User: The target is a carboxypeptidase regulatory-like domain-containing protein from Myxococcota: MLPSLPATIRRALRLCCALAALLTASACSNSASPTLPIPPPSALSSAPDDEGMVTIEGRNAVEGAMVSAFNERLEVGTIGVADDLGEFTLRLPAESGDSLSVWQSVGVQRGEILTIRVPDP

The starting binder is a nanobody: QVQLQESGGGLVQAGGSLKLSCTASGLTSSIEAMGWFRQIARKKREFVASILKIGGYTNYLDSVKGRFIISRDDAKNTLYLQMNSLKPEDTAVYYCAAAKSDLFARREEFYDYWGQGTQVTVSS

Backbone model:
Amino acid sequence: MLPSLPATIRRALRLCCALAALLTASACSNSASPTLPIPPPSALSSAPDDEGMVTIEGRNAVEGAMVSAFNERLEVGTIGVADDLGEFTLRLPAESGDSLSVWQSVGVQRGEILTIRVPDP
Amino acid sequence: QVQLQESGGGLVQAGGSLKLSCTASGLTSSIEAMGWFRQIARKKREFVASILKIGGYTNYLDSVKGRFIISRDDAKNTLYLQMNSLKPEDTAVYYCAAAKSDLFARREEFYDYWGQGTQVTVSS
């Protein structure tokens, strides 16, 4: 049974503030905090398959975040959603040596871009 | 097969607004992405905006971002382009396009179906 009034609110506020330096700053605010950068996920690309497609395996995304990849040469990309472990898989057209931009979005805020290279087979 | 029909083009003064529509018919359940391209006279067709079916993810040409709004009404199988703060350089034939792939693409070769085009003329 959770007390919902003054003691619980005070404890939640103190925990939120104590964690703000590490993790919960973004959890304590919604749209009014313009300065919290969203990091890029970690990701690697497969070599192209017989259909000219690569698979990007990624991790360290925010749970439920929209994840995107974009092939700079072909000007084509795809989106997916990070699972409850912060993991995702994306599939898009690419050739060996192509540069792919990978990022996550949390709400309307686009995160920083990771650039990866499509390996040789 | 999918057929696309644009409407809503016309003549408008600079600073004005127009809303383009594109109605899809046929095998519309196969459409995963839609977009708008434009052809300025004697130039190659250029990307304007796109929207994915899933998630409603949108992408815009930089020069129209903040002025144009792409949207989709799935119940009506209709794509829209709200064009605000129009400039003479927006004068072009606007084409609706659709793709079976769930890719957001700026190059026309990634789109499978095309409309006939609708003329937009912005006078100064």
């Amino acid at each position: 049974m959770l007390p919902s009034l003054p003691a619980t609110i005070r404890r939640a506020l103190r925990l939120c503030c104590a964690l703000a330096a590490l993790l919960t700053a973004s959890a304590c605010s919604n749209s009014a905090s313009p300065t919290l950068p969203i990091p890029p996920p970690s990701a690697l690309s497969s070599a192209p398959d017989d259909e000219g497609m690569v698979t990007i395996e990624g991790r360290n995304a925010v749970e439920g975040a929209m994840v995107s990849a974009f092939n700079e040469r072909l000007e084509v990309g795809t989106i997916g959603v990070a699972d409850d472990l912060g993991e995702f898989t994306l599939r898009l057209p690419a050739e060996s040596g192509d540069s792919l931009s990978v990022w996550q979005s949390v709400g309307v805020q686009r995160g920083e871009i990771l650039t990866i290279r499509v390996p040789d087979p | 097969q999918v057929q696309l029909q644009e409407s809503g083009g016309g003549l408008v003064q600079a600073g004005g607004s127009l809303k383009l529509s594109c109605t899809a018919s046929g095998l519309t359940s196969s459409i995963e992405a839609m977009g708008w391209f434009r052809q300025i006279a004697r130039k190659k067709r250029e990307f304007v905006a796109s929207i994915l079916k899933i998630g409603g993810y949108t992408n815009y040409l930089d020069s129209v971002k903040g002025r144009f709004i792409i949207s989709r009404d799935d119940a009506k199988n209709t794509l829209y382009l709200q064009m605000n703060s129009l400039k003479p350089e927006d004068t072009a034939v606007y084409y609706c396009a659709a793709a079976k792939s769930d890719l957001f693409a700026r190059r026309e070769e990634f789109y499978d179906y095309w409309g006939q085009g609708t003329q937009v003329t912005v006078s100064s």

Where do they meet?

Model: Mainly along the target's strand from Glu75 to Val81, with Met66, Phe70, Leu74 and Pro93 nearby. The binder's CDR2 covers Met66 and Ile79, while its CDR3 lies along the strand, hydrogen-bonding backbone to backbone with Glu75 and Gly77. Numbering is sequential along each chain, not by an antibody scheme. Every structure and binding effect here is computed rather than measured.

User: Does Tyr57→Phe/Leu103→Tyr impair binding?

Model: No, predicted binding improves, and both replacements are kept. In CDR3, Tyr103 retains leucine's contacts with the target's Val76 and Pro93 and adds Thr78, plausibly because a ring covers more surface. In CDR2, Phe57 stays against the target's Ile79 but leaves Met66. The binder's Ile54 also gains Ile79, and its Phe104 reaches the target's Trp103. Neither replacement can take sole credit.

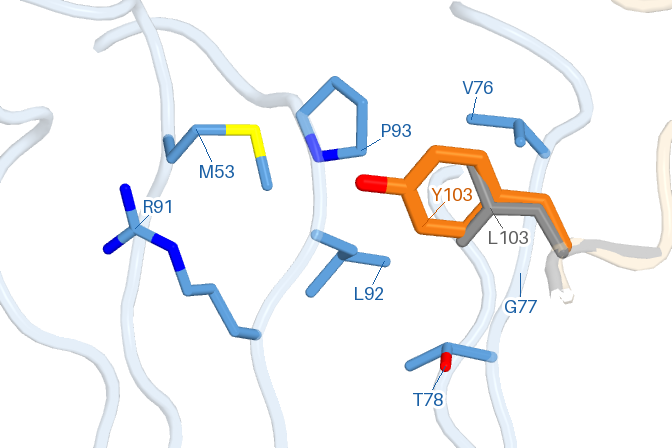
Leu103→Tyr near the target's Val76, Thr78 and Pro93, with the old side chain gray, the new one orange and target residues blue. Here and below, any dashes link polar atoms that lie close in one sampled model; only those that persist from model to model count as bonds in the text.

User: What happens if we go with Tyr103→Trp/Arg106→Tyr?

Model: Predicted binding gets much weaker. Tyr103 covers the target's Val76, Thr78 and Pro93, and Arg106 bonds to Glu75 through its backbone, but the candidate cannot be placed reliably. Tryptophan may be too bulky, or arginine's side chain may matter.

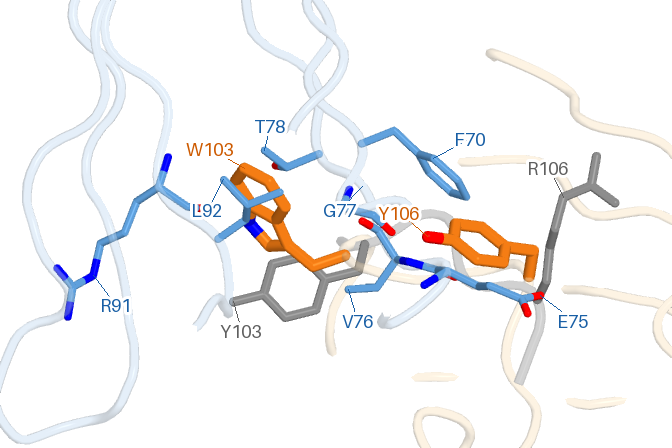
Tyr103→Trp/Arg106→Tyr, laid onto the earlier pose near the target's Glu75, Val76 and Thr78.

User: How does Asp102→Ser/Tyr103→Ser look?

Model: Poor: predicted binding deteriorates sharply, and the pose is uncertain. Asp102 has no consistent target contact to lose, so the likelier cause is swapping Tyr103's broad ring for a small polar group.

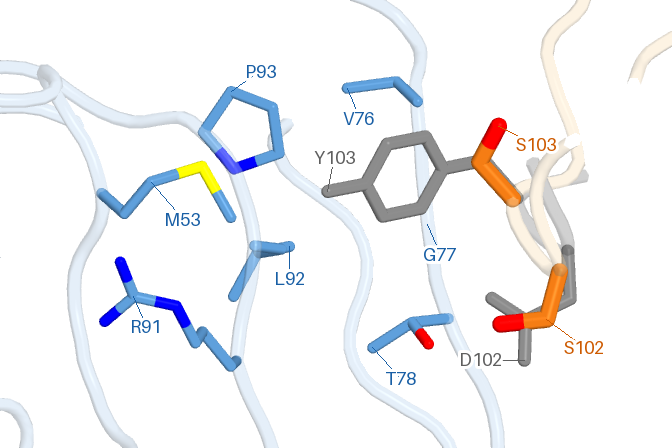
Asp102→Ser/Tyr103→Ser, laid onto the earlier pose near the target's Val76, Thr78 and Pro93.

User: What would you anticipate from Thr28→Val?

Model: Essentially no change in predicted binding. This CDR1 position makes no lasting contact with either side chain, so trading a hydroxyl for a methyl has little to act on. Thr28 stays.

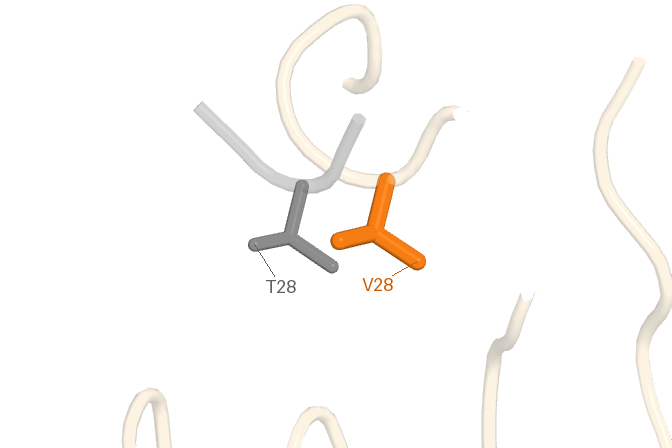
Thr28→Val, with no target residue close enough to draw.

User: Is Arg106→Lys an improvement on the best design so far?

Model: No, it is a large predicted step backward. Lysine preserves both the positive charge and the backbone hydrogen bond to the target's Glu75, so the contacts don't explain the loss. Arginine's guanidinium group might help shape the loop, but that is conjecture.

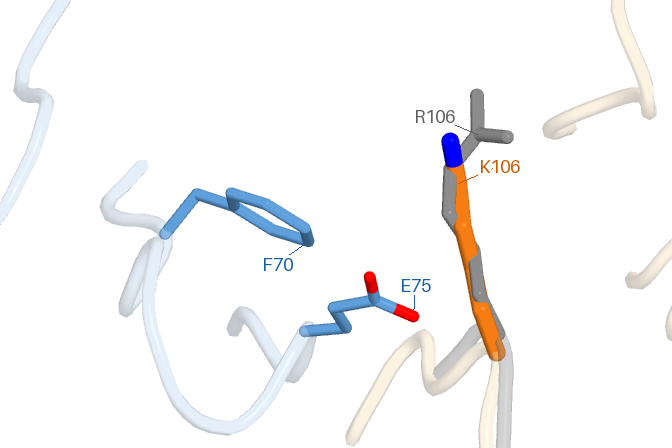
Arg106→Lys beside the target's Phe70 and Glu75.

User: Does the binder bind better with Phe104→Ala/Phe110→Met?

Model: No, it is predicted to bind far worse, with no dependable pose. Phe104 rests against the target's Phe70, Gly77, Thr78, Ile79 and Trp103, a surface alanine is too small to cover. Phe110's ring against Val76 goes too, so either change could be responsible.

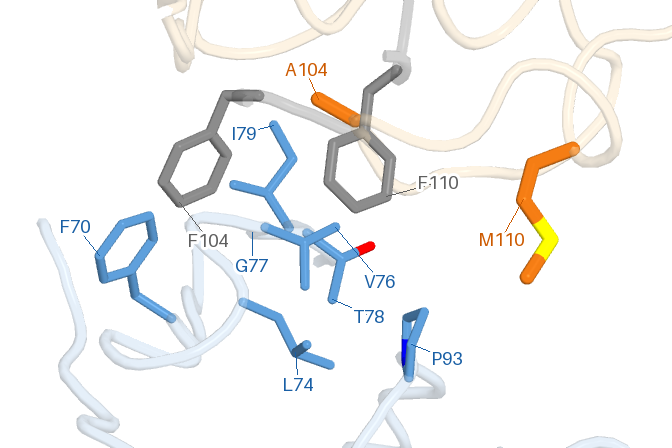
Phe104→Ala/Phe110→Met among the target's Phe70, Val76, Gly77 and Ile79.

User: Does Asp102→Asn/Ala105→Met impair binding?

Model: Yes, predicted binding is badly impaired, and the binder's placement becomes unclear. Ala105 touches the target's Val76 from between two backbone-bonded residues, where methionine may lack room. An effect from neutralizing Asp102 can't be excluded.

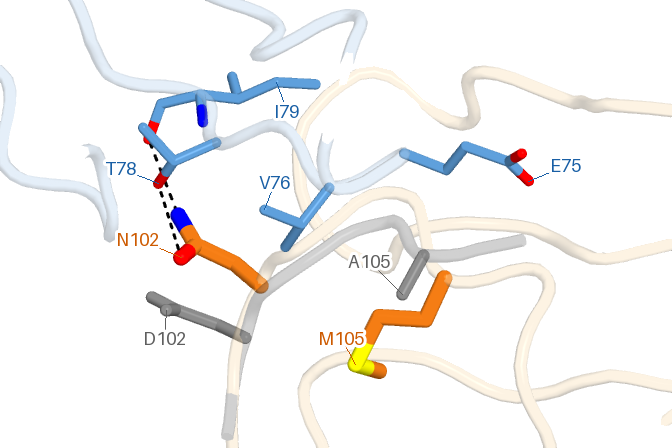
Asp102→Asn/Ala105→Met near the target's Glu75, Val76 and Thr78.

User: What happens with Asp102→Glu/Phe110→Leu?

Model: Predicted binding gets much weaker, again without a trustworthy pose. Leucine is hydrophobic but may not reproduce Phe110's flat contact with the target's Val76. Glutamate also extends the negative charge at 102 farther out, and the two effects can't be separated.

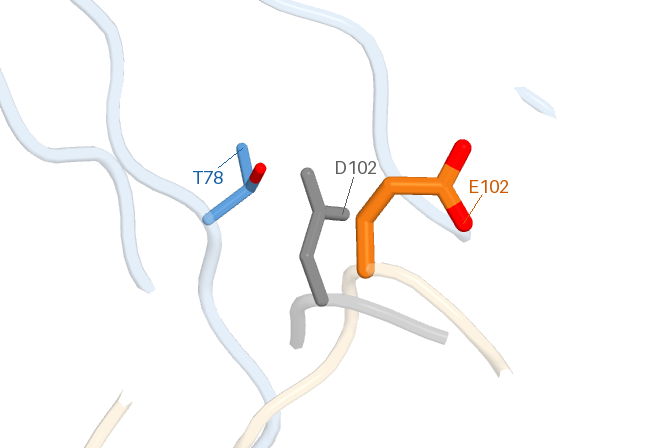
Asp102→Glu, laid onto the earlier pose near the target's Thr78.

User: How does Ile54→Arg look?

Model: Promising: predicted binding improves, making this the best design so far. Like isoleucine, Arg54 in CDR2 leans on the target's Ile79, but it also hydrogen-bonds to that residue's backbone. A long hydrocarbon stem with a polar tip seems to suit a spot offering both kinds of contact. The binder's Tyr103 also picks up the target's Leu92.

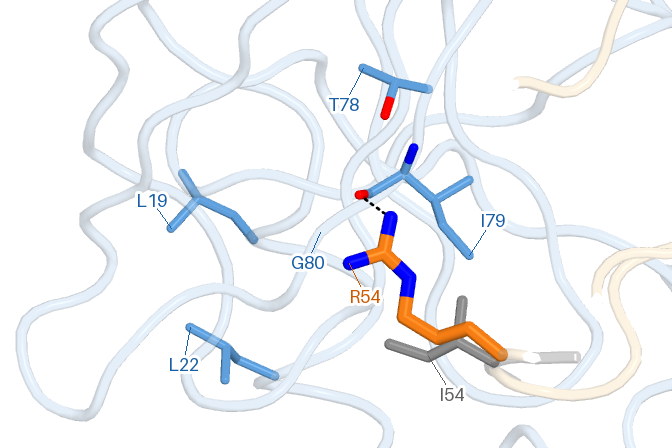
Ile54→Arg beside the target's Thr78, Ile79 and Gly80.

User: What would you anticipate from Gly55→Ala/Asp102→Ser?

Model: A predicted improvement, and both carry forward. Ala55 brushes the target's Met66 and Ile79, where glycine had no regular contact. Asp102 by now grazes Thr78, and Ser102 grazes Gly77 as well. These light contacts explain little, though alanine may steady CDR2, or serine may sit more comfortably than a charge. The result also points to Tyr103→Ser as the problem in the earlier serine pair.

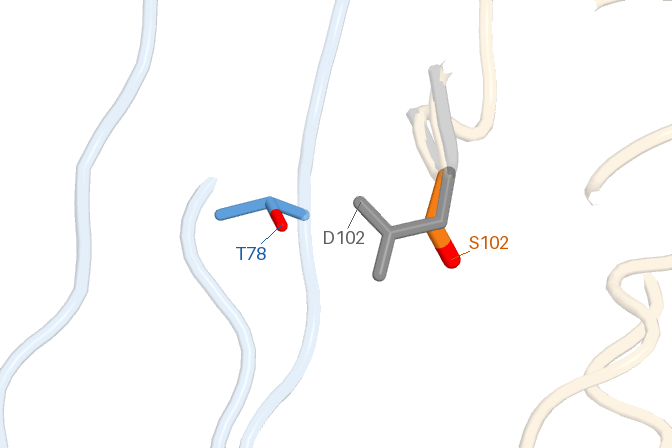
Asp102→Ser next to the target's Thr78.

User: Does Arg107→Val improve on the best design so far?

Model: No, it is predicted to be much worse. Arg107 in CDR3 spans the target's Leu74 and Glu75, whereas the shorter valine reaches only Glu75. Losing that reach, and a positive charge near an acidic residue, could account for it.

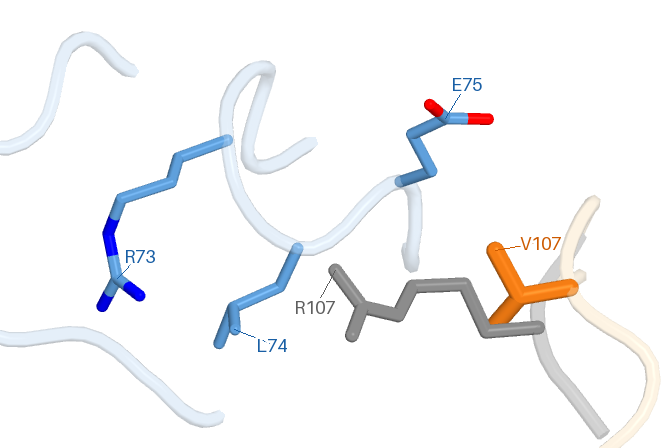
Arg107→Val near the target's Arg73, Leu74 and Glu75.

User: Is binding better with Tyr103→Gly/Phe104→Leu?

Model: No, the prediction is far worse and yields no reliable arrangement. Both rings covering the target's strand from Val76 to Ile79 are gone, and glycine may also loosen CDR3.

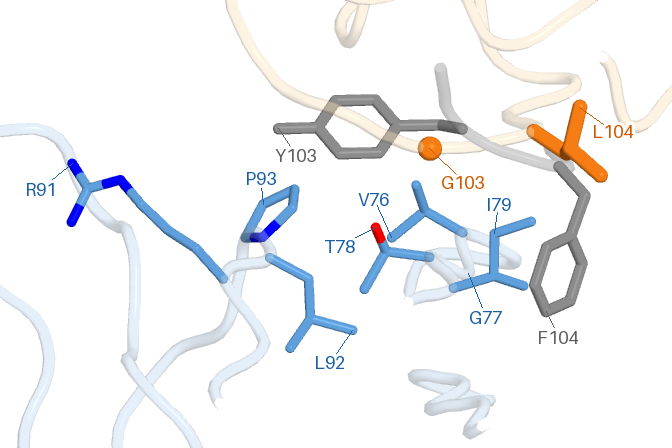
Tyr103→Gly/Phe104→Leu by the target's Val76, Thr78, Ile79 and Pro93.

User: Does Gly56→Phe/Phe104→Ile impair binding?

Model: Yes, severely in the prediction, and the pose is unresolved. Branched isoleucine probably cannot match Phe104's spread over the target's Phe70, Ile79 and Trp103. Gly56 makes no regular contact, but a large ring there could distort CDR2.

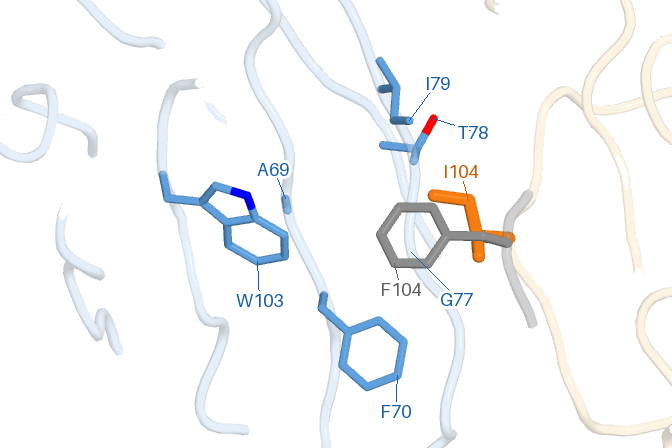
Phe104→Ile among the target's Phe70, Gly77, Ile79 and Trp103.

User: What happens if we go with Arg107→Ala/Phe110→Leu?

Model: Predicted binding drops steeply, with no convincing placement. Alanine is unlikely to span the target's Leu74 and Glu75, consistent with the valine result. Leucine at 110 may add a poorer fit against Val76, but its share is unknown.

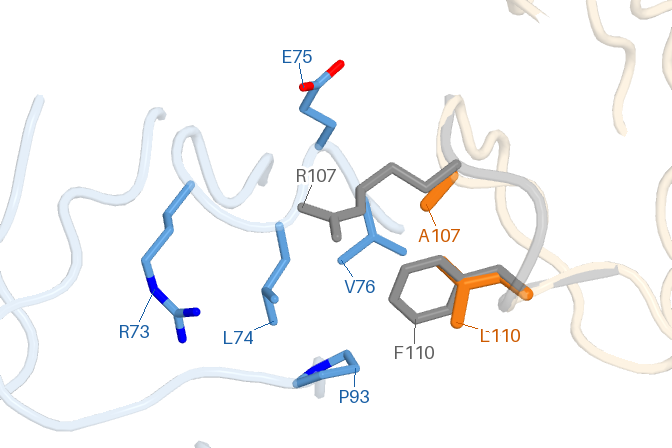
Arg107→Ala/Phe110→Leu, laid onto the earlier pose near the target's Leu74, Glu75 and Val76.

User: How does Phe57→Ser/Ser102→Asn look?

Model: Poor: predicted binding deteriorates greatly. Phe57 by now rests on both Met66 and Ile79 of the target, which serine only skims. Asn102 gains hydrogen bonds to Thr78 and the Ile79 backbone, but the binder's Arg54 loses its contact and bond with Ile79, and its Arg107 leaves Glu75. Asparagine may displace Arg54, or CDR2 may shift without its ring; either way, the new bonds don't appear to compensate.

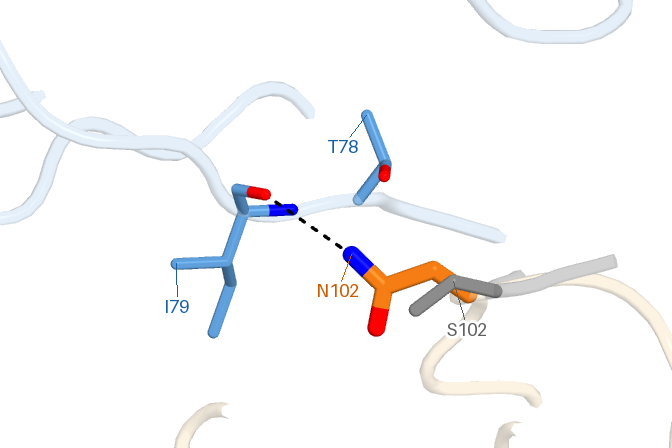
Ser102→Asn beside the target's Thr78 and Ile79.

User: What would you anticipate from Ala105→Leu?

Model: A large predicted decline. Leucine still touches the target's Val76, but the binder's Arg107 loses Leu74. The added bulk probably nudges CDR3 out of position, which would fit the methionine candidate too.

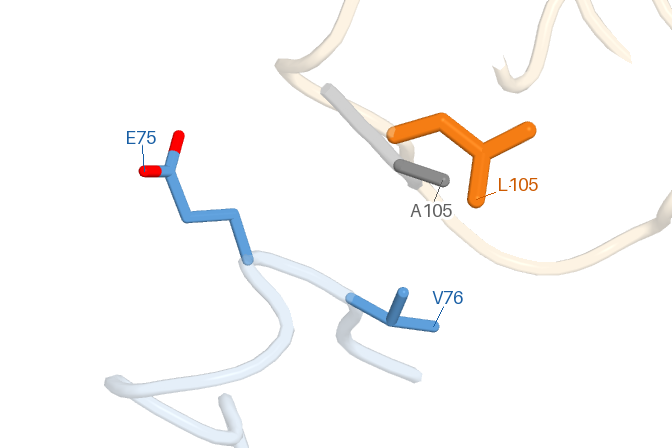
Ala105→Leu next to the target's Glu75 and Val76.

User: Which design comes out best overall?

Model: The one carrying Ile54→Arg/Gly55→Ala/Tyr57→Phe/Asp102→Ser/Leu103→Tyr. It is predicted to bind far better than the start, with a confidently modelled interface.

Its sequence is: QVQLQESGGGLVQAGGSLKLSCTASGLTSSIEAMGWFRQIARKKREFVASILKRAGFTNYLDSVKGRFIISRDDAKNTLYLQMNSLKPEDTAVYYCAAAKSSYFARREEFYDYWGQGTQVTVSS

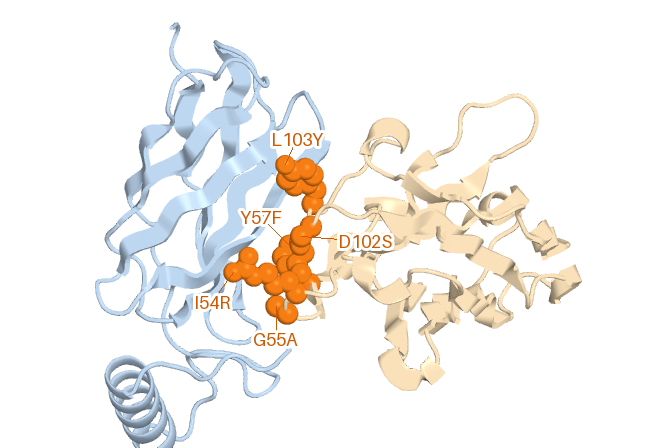
The final complex, with the target pale blue, the binder pale orange and side chains that differ from the start as orange spheres.

User: So what does this target want from a binder?

Model: The predictions favor a CDR3 lying along the target's strand, with backbone bonds from binder positions 104 and 106 to Gly77 and Glu75. They favor tyrosine at 103 over the target's Val76, Thr78 and Pro93, phenylalanine at 104 against Phe70, Ile79 and Trp103, and phenylalanine at 110 on Val76, although these positions were changed only in pairs. Single replacements support a small alanine at 105 and arginines at 106 and 107.

In CDR2, they favor surrounding the target's Ile79 with Leu52, Phe57 and an Arg54 that also bonds to its backbone. Small residues at binder positions 55 and 102 do well together.

They argue against removing the rings, enlarging 105, shortening 107, assuming lysine can stand in for Arg106, or gaining hydrogen bonds at the expense of existing contacts.